Nanobody mutations against a nitrite reductase small subunit

We begin with an arginine on one of the target's strands. It offers a binder two kinds of chemistry: a positive tip for an acid to pair with, and a long hydrocarbon stem for a greasy side chain to lean on. The target is the small subunit of assimilatory nitrite reductase (NAD(P)H) from Pseudomonadota, and the binder is a nanobody. Every structure and binding effect here is a computed estimate, still awaiting confirmation by experiment.

Target: MKDWTAVCSLDELPRLGARRVARARGMPVALFRTGDDRVFALLDRCPHKGGPLSQGIVYGDGVACPLHNQTISLADGHARAPDEGCTPTFACKLEDGRVWLDAEELAAKALDLQAPVAGPCAKAQA

Starting nanobody: QVQLVESGGGSVQAGGSLRLSCAASGNTSILVTMGWFRQAPGKEREGVAALLTGDGSTYYADSVKGRFTVSLDNAKNTVYLQMNSLKPEDTALYYCAAKRVDLDGSQSEAIFYNYWGQGTQVTVSA

Backbone model:
């Protein structure tokens, strides 16, 4: 069972945009809202050069990296072909008008990443 | 896994002062914000003050600005609320609370706080 923590109301996220979520350890989490009000969470780090995905352009179900305009899928954090690379995802849900993240993931996931994870998306990265 | 214990409540005449303490124990390294709420009889719980543990930034409800000061002693994992120029409307049960995540300091609602103390009563007589 996931340990959900409330982060914000949906209205606090810009449609087709993102906000940064601070946590005690590790890089911030980028929290995205699509044009049709779905929510997704990725590490705030582009897999190619490490740019902040929260500053990227959201369109459809992807985000374009602000540094090199590579598109990352919001659902799985994978760069779209022909680009390669993965960004860690965080479990996220919309419930009762509020956005929730998995507190265990916030405490433990992707704490020590120093460089972008270039190359094919490997399952072991999870 | 985090425990918060308040102390320092009591009775005081209008114009007086009290200092509340909240000792945090357990896995306190996961906390990014500590704050104070209060609840008067028949009213909803409201945010009073908050402090971001990383940079020490503070936030106050308009009703207490200039009269209340929140501070943190990192060595003791203790947050304080200094309450000066107390008024009868400050009478309430005061709760210490803490969060694991923060969206740039903008969420003051109780639902966003993960850990709570049992409360300490403050009574201000006219």
């Amino acid at each position: 069972m996931k340990d959900w923590t409330a982060v914000c109301s949906l209205d606090e996220l810009p449609r087709l945009g993102a906000r940064r979520v601070a946590r005690a350890r590790g890089m911030p989490v980028a929290l995205f809202r699509t044009g049709d009000d779905r929510v997704f969470a990725l590490l705030d780090r582009c897999p190619h050069k490490g740019g902040p995905l929260s500053q990227g352009i959201v369109y459809g179900d992807g985000v374009a990296c602000p540094l090199h305009n590579q598109t990352i899928s919001l659902a799985d954090g994978h760069a779209r072909a022909p680009d390669e690379g993965c960004t860690p995802t965080f479990a996220c849900k919309l419930e009762d008008g509020r956005v929730w993240l998995d507190a265990e993931e916030l405490a433990a996931k992707a704490l020590d990443l120093q460089a972008p994870v270039a190359g094919p998306c490997a399952k072991a990265q999870a | 896994q985090v425990q918060l214990v308040e102390s320092g409540g009591g009775s005081v005449q209008a114009g007086g002062s009290l200092r509340l303490s909240c000792a945090a124990s357990g896995n306190t390294s996961i906390l990014v914000t500590m704050g104070w709420f209060r609840q008067a009889p028949g009213k909803e719980r409201e945010g009073v003050a908050a402090l971001l543990t990383g940079d020490g930034s503070t936030y106050y409800a308009d009703s207490v600005k200039g009269r209340f000061t929140v501070s943190l002693d990192n060595a003791k994992n203790t947050v304080y609320l200094q309450m000066n120029s107390l008024k009868p409307e400050d009478t309430a049960l005061y709760y210490c609370a803490a969060k694991r995540v923060d969206l740039d300091g903008s969420q003051s609602e109780a639902i966003f706080y993960n850990y709570w103390g049992q409360g300490t009563q403050v009574t201000v007589s006219a």

That arginine is Arg19, and the nanobody's CDR3 loop meets it with both Asp104 and Leu103. The same loop covers the target's strand from Thr5 to Cys8 and reaches its Asp3 and Arg98, while CDR1 touches its loop at Arg23 and Ala24. Numbering is sequential along each chain, with no antibody scheme. Each round mutates the nanobody and compares it with the parent sequence, the best design so far.

Round 1. Asn114His, in CDR3, leaves predicted binding about the same. The asparagine hydrogen-bonds to the target's Thr5, and the histidine keeps that bond while resting against the threonine. The extra contact brings no clear benefit, so the parent sequence stands.

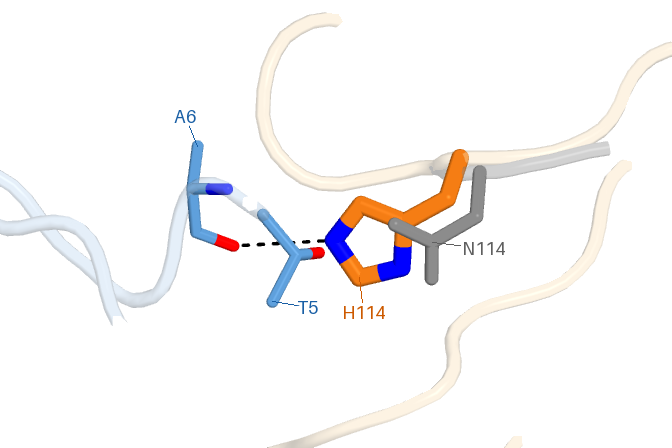
Asn114His beside the target's Thr5 and Ala6, with the old side chain in gray, the new one in orange and target residues in blue. Dashes in these pictures mark polar contacts in a single prediction; a bond that most other predictions lack is treated as absent in the text.

Round 2. Ile30Leu and Leu31Asp in CDR1, with Val101Leu and Leu103Met in CDR3, are predicted to weaken binding and are dropped. In the parent, the CDR1 pair only grazes the target's Ala24. Val101 nestles among the target's Thr5, Val7, Val21 and Leu106, and Leu103 lies against its Cys8 and Arg19. A leucine might crowd the valine's place, but the variant has no reliable pose in which to check.

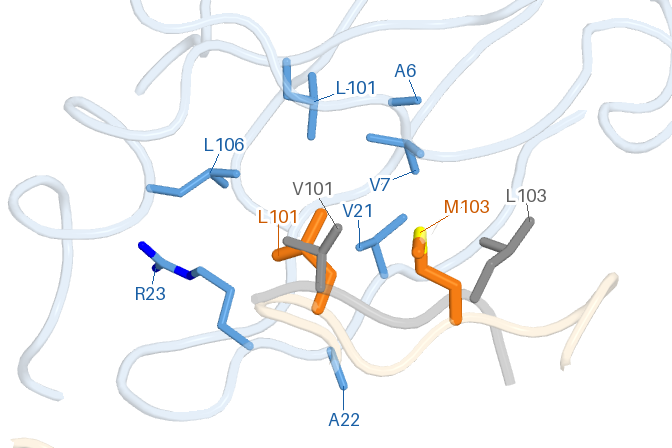
Val101Leu and Leu103Met, with the target's Val7, Val21, Ala22, Arg23 and Leu106.

Round 3. Val32Tyr and Thr33Val in CDR1, with Asp102Tyr in CDR3, give a far better predicted binder. Tyr32 spreads across the target's Ala22 as well as the Arg23 and Ala24 that valine reached, as a broad ring can. Position 33 has no steady contact either way, position 102 keeps its backbone hydrogen bond with the target's Ala22, and the binder's Ile111 leaves Arg98. The wider coverage may help, but the credit is shared, and all three mutations enter the parent sequence.

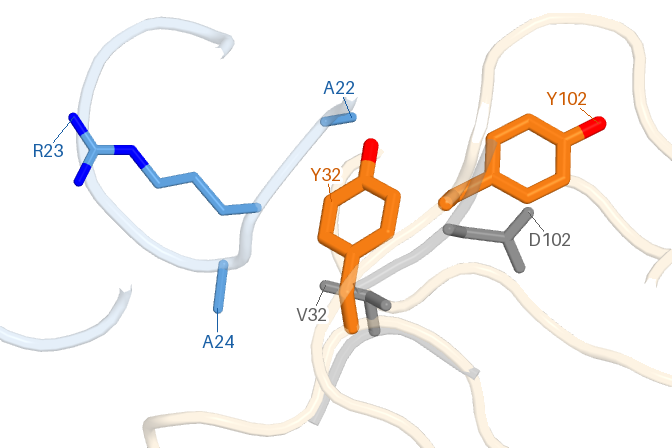
Val32Tyr and Asp102Tyr at the target's Ala22, Arg23 and Ala24.

Round 4. Leu103Met alone is predicted to strengthen binding, and we carry it forward. Both side chains touch the target's Cys8 and Arg19, but methionine trades contact with Glu12 for Val21. In this setting, its flexible chain may benefit from finding a more hydrophobic neighbour.

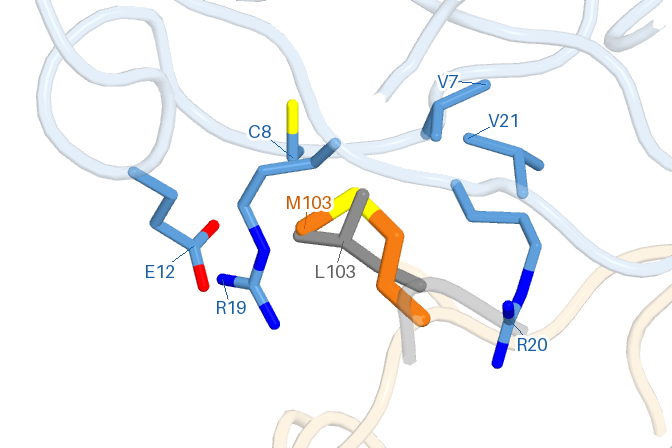
Leu103Met among the target's Cys8, Glu12, Arg19 and Val21.

Round 5. With Lys99Arg, Met103Leu and Asp104Glu, all in CDR3, predicted binding hardly moves. Arg99 hydrogen-bonds to the backbone of the target's Ala6 and Val7, where lysine had no steady contact. Glu104 keeps the aspartate's backbone hydrogen bond to Arg19 and adds packing, a backbone bond and a salt bridge with the target's Arg20. Leu103 swaps Val21 for Glu12 again. Gains and losses may cancel, and the parent sequence is unchanged.

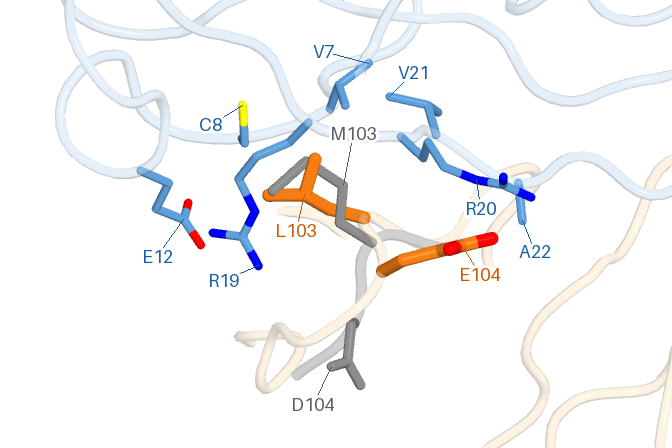
Met103Leu and Asp104Glu near the target's Glu12, Arg19, Arg20 and Val21.

Round 6. Tyr102Asp, Met103Leu and Asp104Glu make a much poorer predicted binder, which we set aside. Positions 103 and 104 behave as in the previous round, and Asp102 retains the backbone bond with the target's Ala22. Suspicion falls on losing the tyrosine, though the contacts do not show why, and this variant also lacks Arg99.

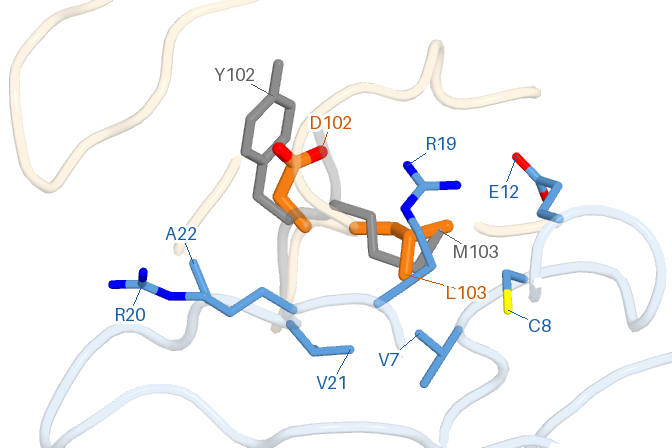
Met103Leu and Tyr102Asp, with the target's Cys8, Arg19, Val21 and Ala22.

Round 7. Met103Leu, Asp104Glu, Phe112Asp and Asn114Asp, all in CDR3, are together predicted to strengthen binding. Leu103 gives up the target's Val21 for Val7 and Glu12, and Glu104 again engages Arg20. Phe112 lay along the target from Ala6 to Ser9 and against Arg98; Asp112 keeps Ala6 and forms a salt bridge with Arg98. Asp114 preserves the hydrogen bond to Thr5, which the binder's Val101 now touches too. Pairing acids with the target's arginines plausibly helps, and all four mutations join the parent sequence.

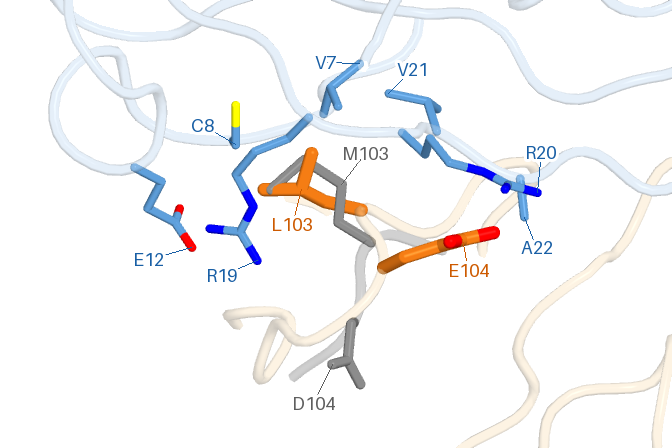
Met103Leu and Asp104Glu against the target's Val7, Cys8, Arg19 and Arg20.

Round 8. The CDR3 mutations Val101Tyr, Glu104Tyr, Glu109Trp and Asp112Leu are predicted to weaken binding sharply. Tyr101 reaches the target's Arg23 but loses Val7 and Val21, suggesting that a ring cannot settle where valine does. The others remove the salt bridges from Glu104 to Arg20 and from Glu109 and Asp112 to Arg98. New packing by Tyr104 and Leu112 apparently cannot compensate, so none is kept.

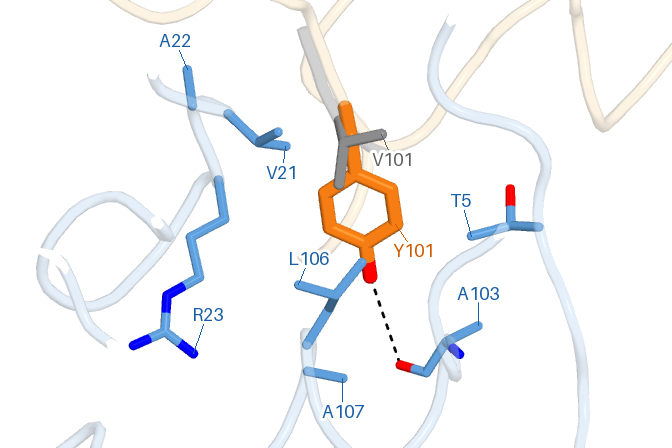
Val101Tyr among the target's Thr5, Val21, Arg23 and Leu106.

Round 9. Tyr32Phe, Leu103Phe, Ile111Glu and Asp112Phe yield a poorer predicted binder, and the parent stays. Phe32 keeps the tyrosine's contacts, and Phe103 adds the target's Leu13 to those of leucine. Phe112 regains packing along the strand but gives up the salt bridge to Arg98, while Glu111 forms one. The binder's Glu104 loses its backbone bond to Arg19. No single cause stands out, and extra contacts evidently need not mean a better fit.

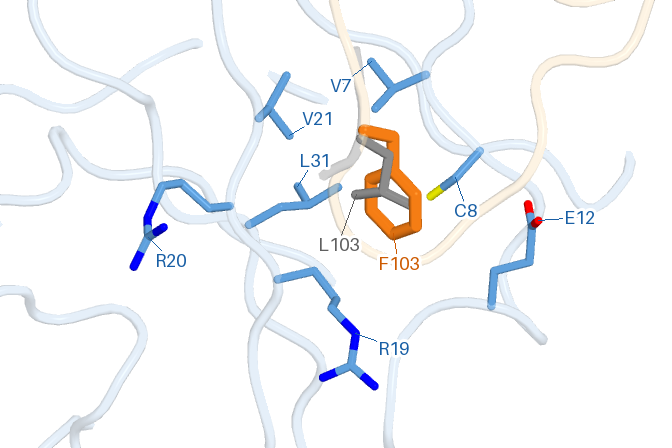
Leu103Phe beside the target's Val7, Cys8, Glu12 and Arg19.

Round 10. Tyr32Arg makes little difference to predicted binding. Arginine covers the same stretch of the target, Ala22 to Ala24, and adds a hydrogen bond to the backbone of Arg23. Reach may matter more than aromatic character here. The parent keeps its tyrosine.

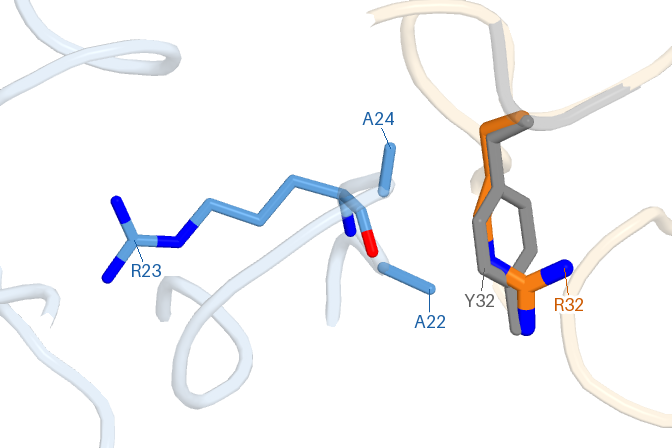
Tyr32Arg along the target's Ala22, Arg23 and Ala24.

Round 11. Predicted binding weakens with Arg100Lys, Gly105Phe and Asp112Gly, all in CDR3. Lys100 still touches the target's Ala103 and gains Thr5, but loses arginine's salt bridge with Asp3. Gly112 has no side chain to pair with Arg98, and Phe105, like the glycine before it, only brushes Arg19. The lost charge pairs are a likely cost, despite a new hydrogen bond from the binder's Ser106 to Glu12. We keep the parent.

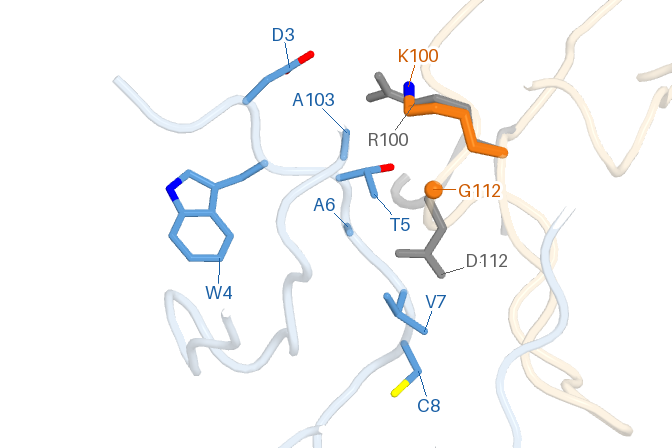
Arg100Lys and Asp112Gly, with the target's Asp3, Thr5, Ala6 and Ala103.

Round 12. Val101Lys, Leu103Asp, Gly105Asp and Asp112Met produce a far poorer predicted binder, also discarded. With no dependable pose, we can only reason from the parent. Charges replace the two hydrophobic residues that cover the target's Val7, and burying a charge is costly. Asp103 could also be repelled by the target's Glu12, and methionine cannot form a salt bridge with Arg98.

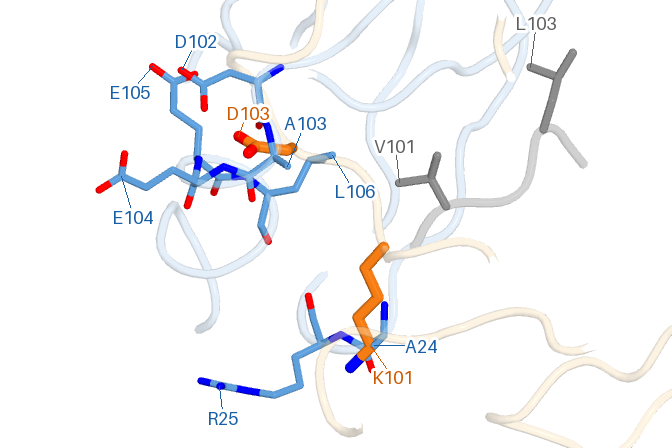
Leu103Asp and Val101Lys laid onto the earlier design's pose, with the target's Asp3, Ala24, Arg25 and Leu106.

Round 13. Lys99Arg, Glu104Met, Ile111Leu and Asp114Asn are predicted to weaken binding greatly, and the parent stands. In the parent, Lys99 skims the target's Ala6, Glu104 pairs with Arg20, Ile111 rests on Arg98 and Asp114 bonds to Thr5. Losing the glutamate's charge is one plausible cause, but the variant cannot be placed with confidence, so we cannot assign blame.

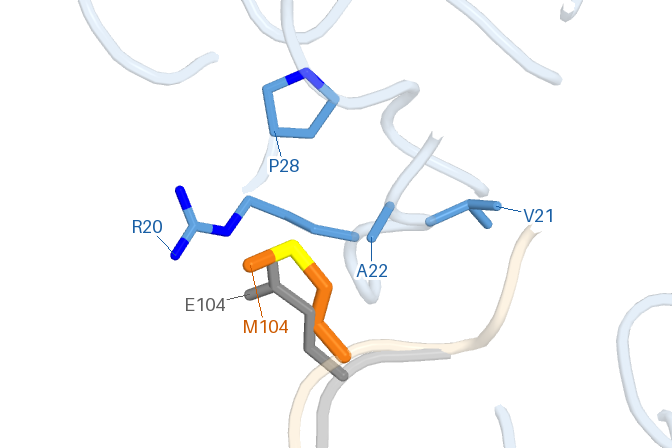
Glu104Met near the target's Arg20, Val21, Ala22 and Pro28.

Round 14. Arg100Asp, Tyr102Met and Glu104Asp add up to a much poorer predicted binder. Asp100 hydrogen-bonds to the target's Thr5 but abandons Asp3 and Ala103. The shorter Asp104 keeps its backbone bonds yet loses the salt bridge with Arg20, so length seems to count along with charge. Met102 holds the backbone bond with Ala22, leaving any cost of removing the tyrosine unexplained. None is carried forward.

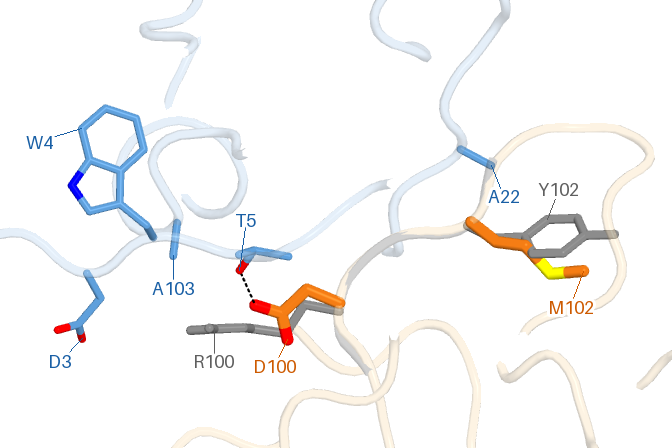
Arg100Asp and Tyr102Met, with the target's Asp3, Thr5, Ala22 and Ala103.

Round 15. Lys99Arg by itself is predicted to strengthen binding and enters the parent sequence. Lysine only skims the target's Ala6, whereas arginine hydrogen-bonds to the backbone of Ala6 and Val7. Its broad guanidinium group suits neighbouring backbone carbonyls. In rounds 5 and 13, the accompanying mutations may have masked this benefit.

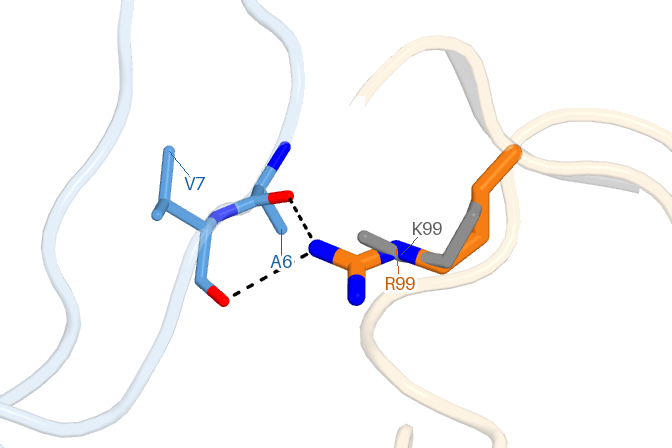
Lys99Arg beside the target's Ala6 and Val7.

Round 16. Ile30Thr and Leu31Ala in CDR1, with Ile111Asp and Asp112Ser in CDR3, are predicted to weaken binding severely and are left behind. The CDR1 positions remain marginal to the interface. Asp111 loses isoleucine's packing on the target's Arg98 without forming a salt bridge, and Ser112 gives up the aspartate's bridge. The binder's Leu103 also slips off Val7. A looser hold on Arg98 is the likeliest explanation.

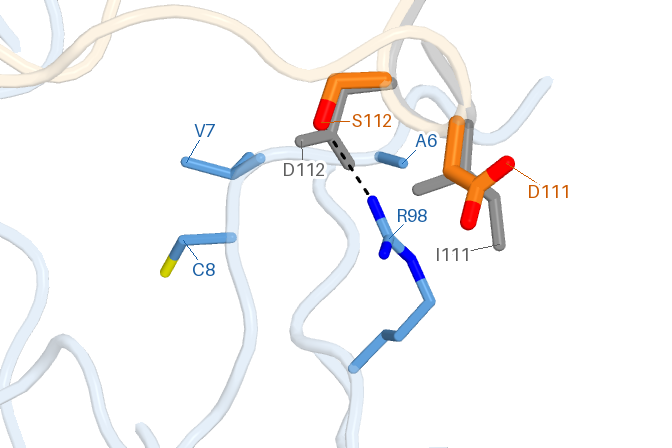
Asp112Ser and Ile111Asp, with the target's Ala6, Val7 and Arg98.

Round 17. Arg99Leu gives a far poorer predicted binder, so arginine stays. Leucine's side chain cannot hydrogen-bond to the target's backbone and makes only glancing contact with Ala6. The binder's Val101 also loses Thr5 and Val7, and Ile111 loses Arg98, which suggests that the arginine steadies the surrounding loop.

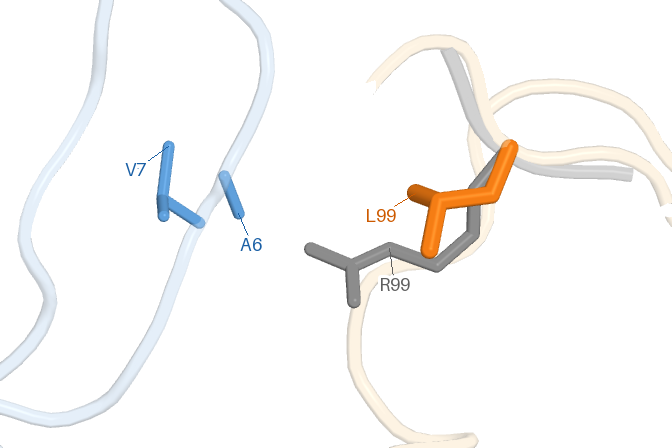
Arg99Leu beside the target's Ala6 and Val7.

The best design is the parent sequence from round 15, a far better predicted binder than the start, with a confidently modelled interface. It carries Val32Tyr, Thr33Val, Lys99Arg, Asp102Tyr, Asp104Glu, Phe112Asp and Asn114Asp.

Final nanobody: QVQLVESGGGSVQAGGSLRLSCAASGNTSILYVMGWFRQAPGKEREGVAALLTGDGSTYYADSVKGRFTVSLDNAKNTVYLQMNSLKPEDTALYYCAARRVYLEGSQSEAIDYDYWGQGTQVTVSA

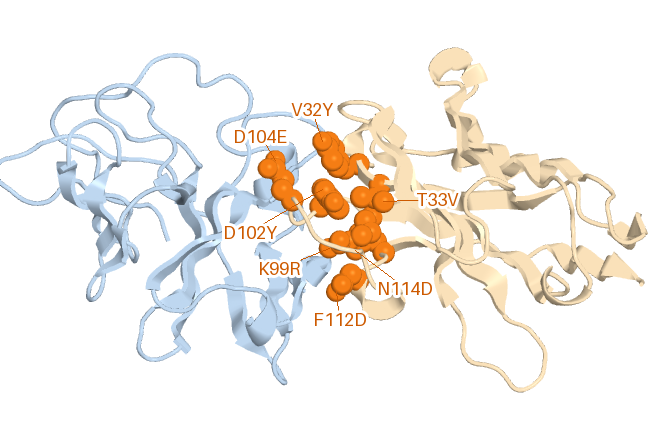
The whole final complex, with the target in pale blue, the binder in pale orange and side chains that differ from the start as orange spheres.

So what does this target want? The predictions favor a CDR3 with a hydrophobic centre: compact Val101 on the target's Thr5, Val7 and Val21, and leucine or methionine at 103 against its Cys8 and Arg19. Beside these, they favor Arg99 bonding to the target's backbone at Ala6 and Val7, a choice tested on its own.

Around that centre they favor matched charges, though this evidence comes from combined mutations. The binder's Arg100 pairs with Asp3, Glu104 with Arg20, and Glu109 and Asp112 with Arg98, on which Ile111 also rests. Position 114 suits a hydrogen-bonding partner for Thr5, and position 32 a large side chain spanning Ala22 to Ala24. Tyrosine appears preferable at 102, for reasons the contacts leave open. The predictions disfavor leucine at 99, variants with bulk or charge at 101 or an acid at 103, and those that give up the surrounding salt bridges.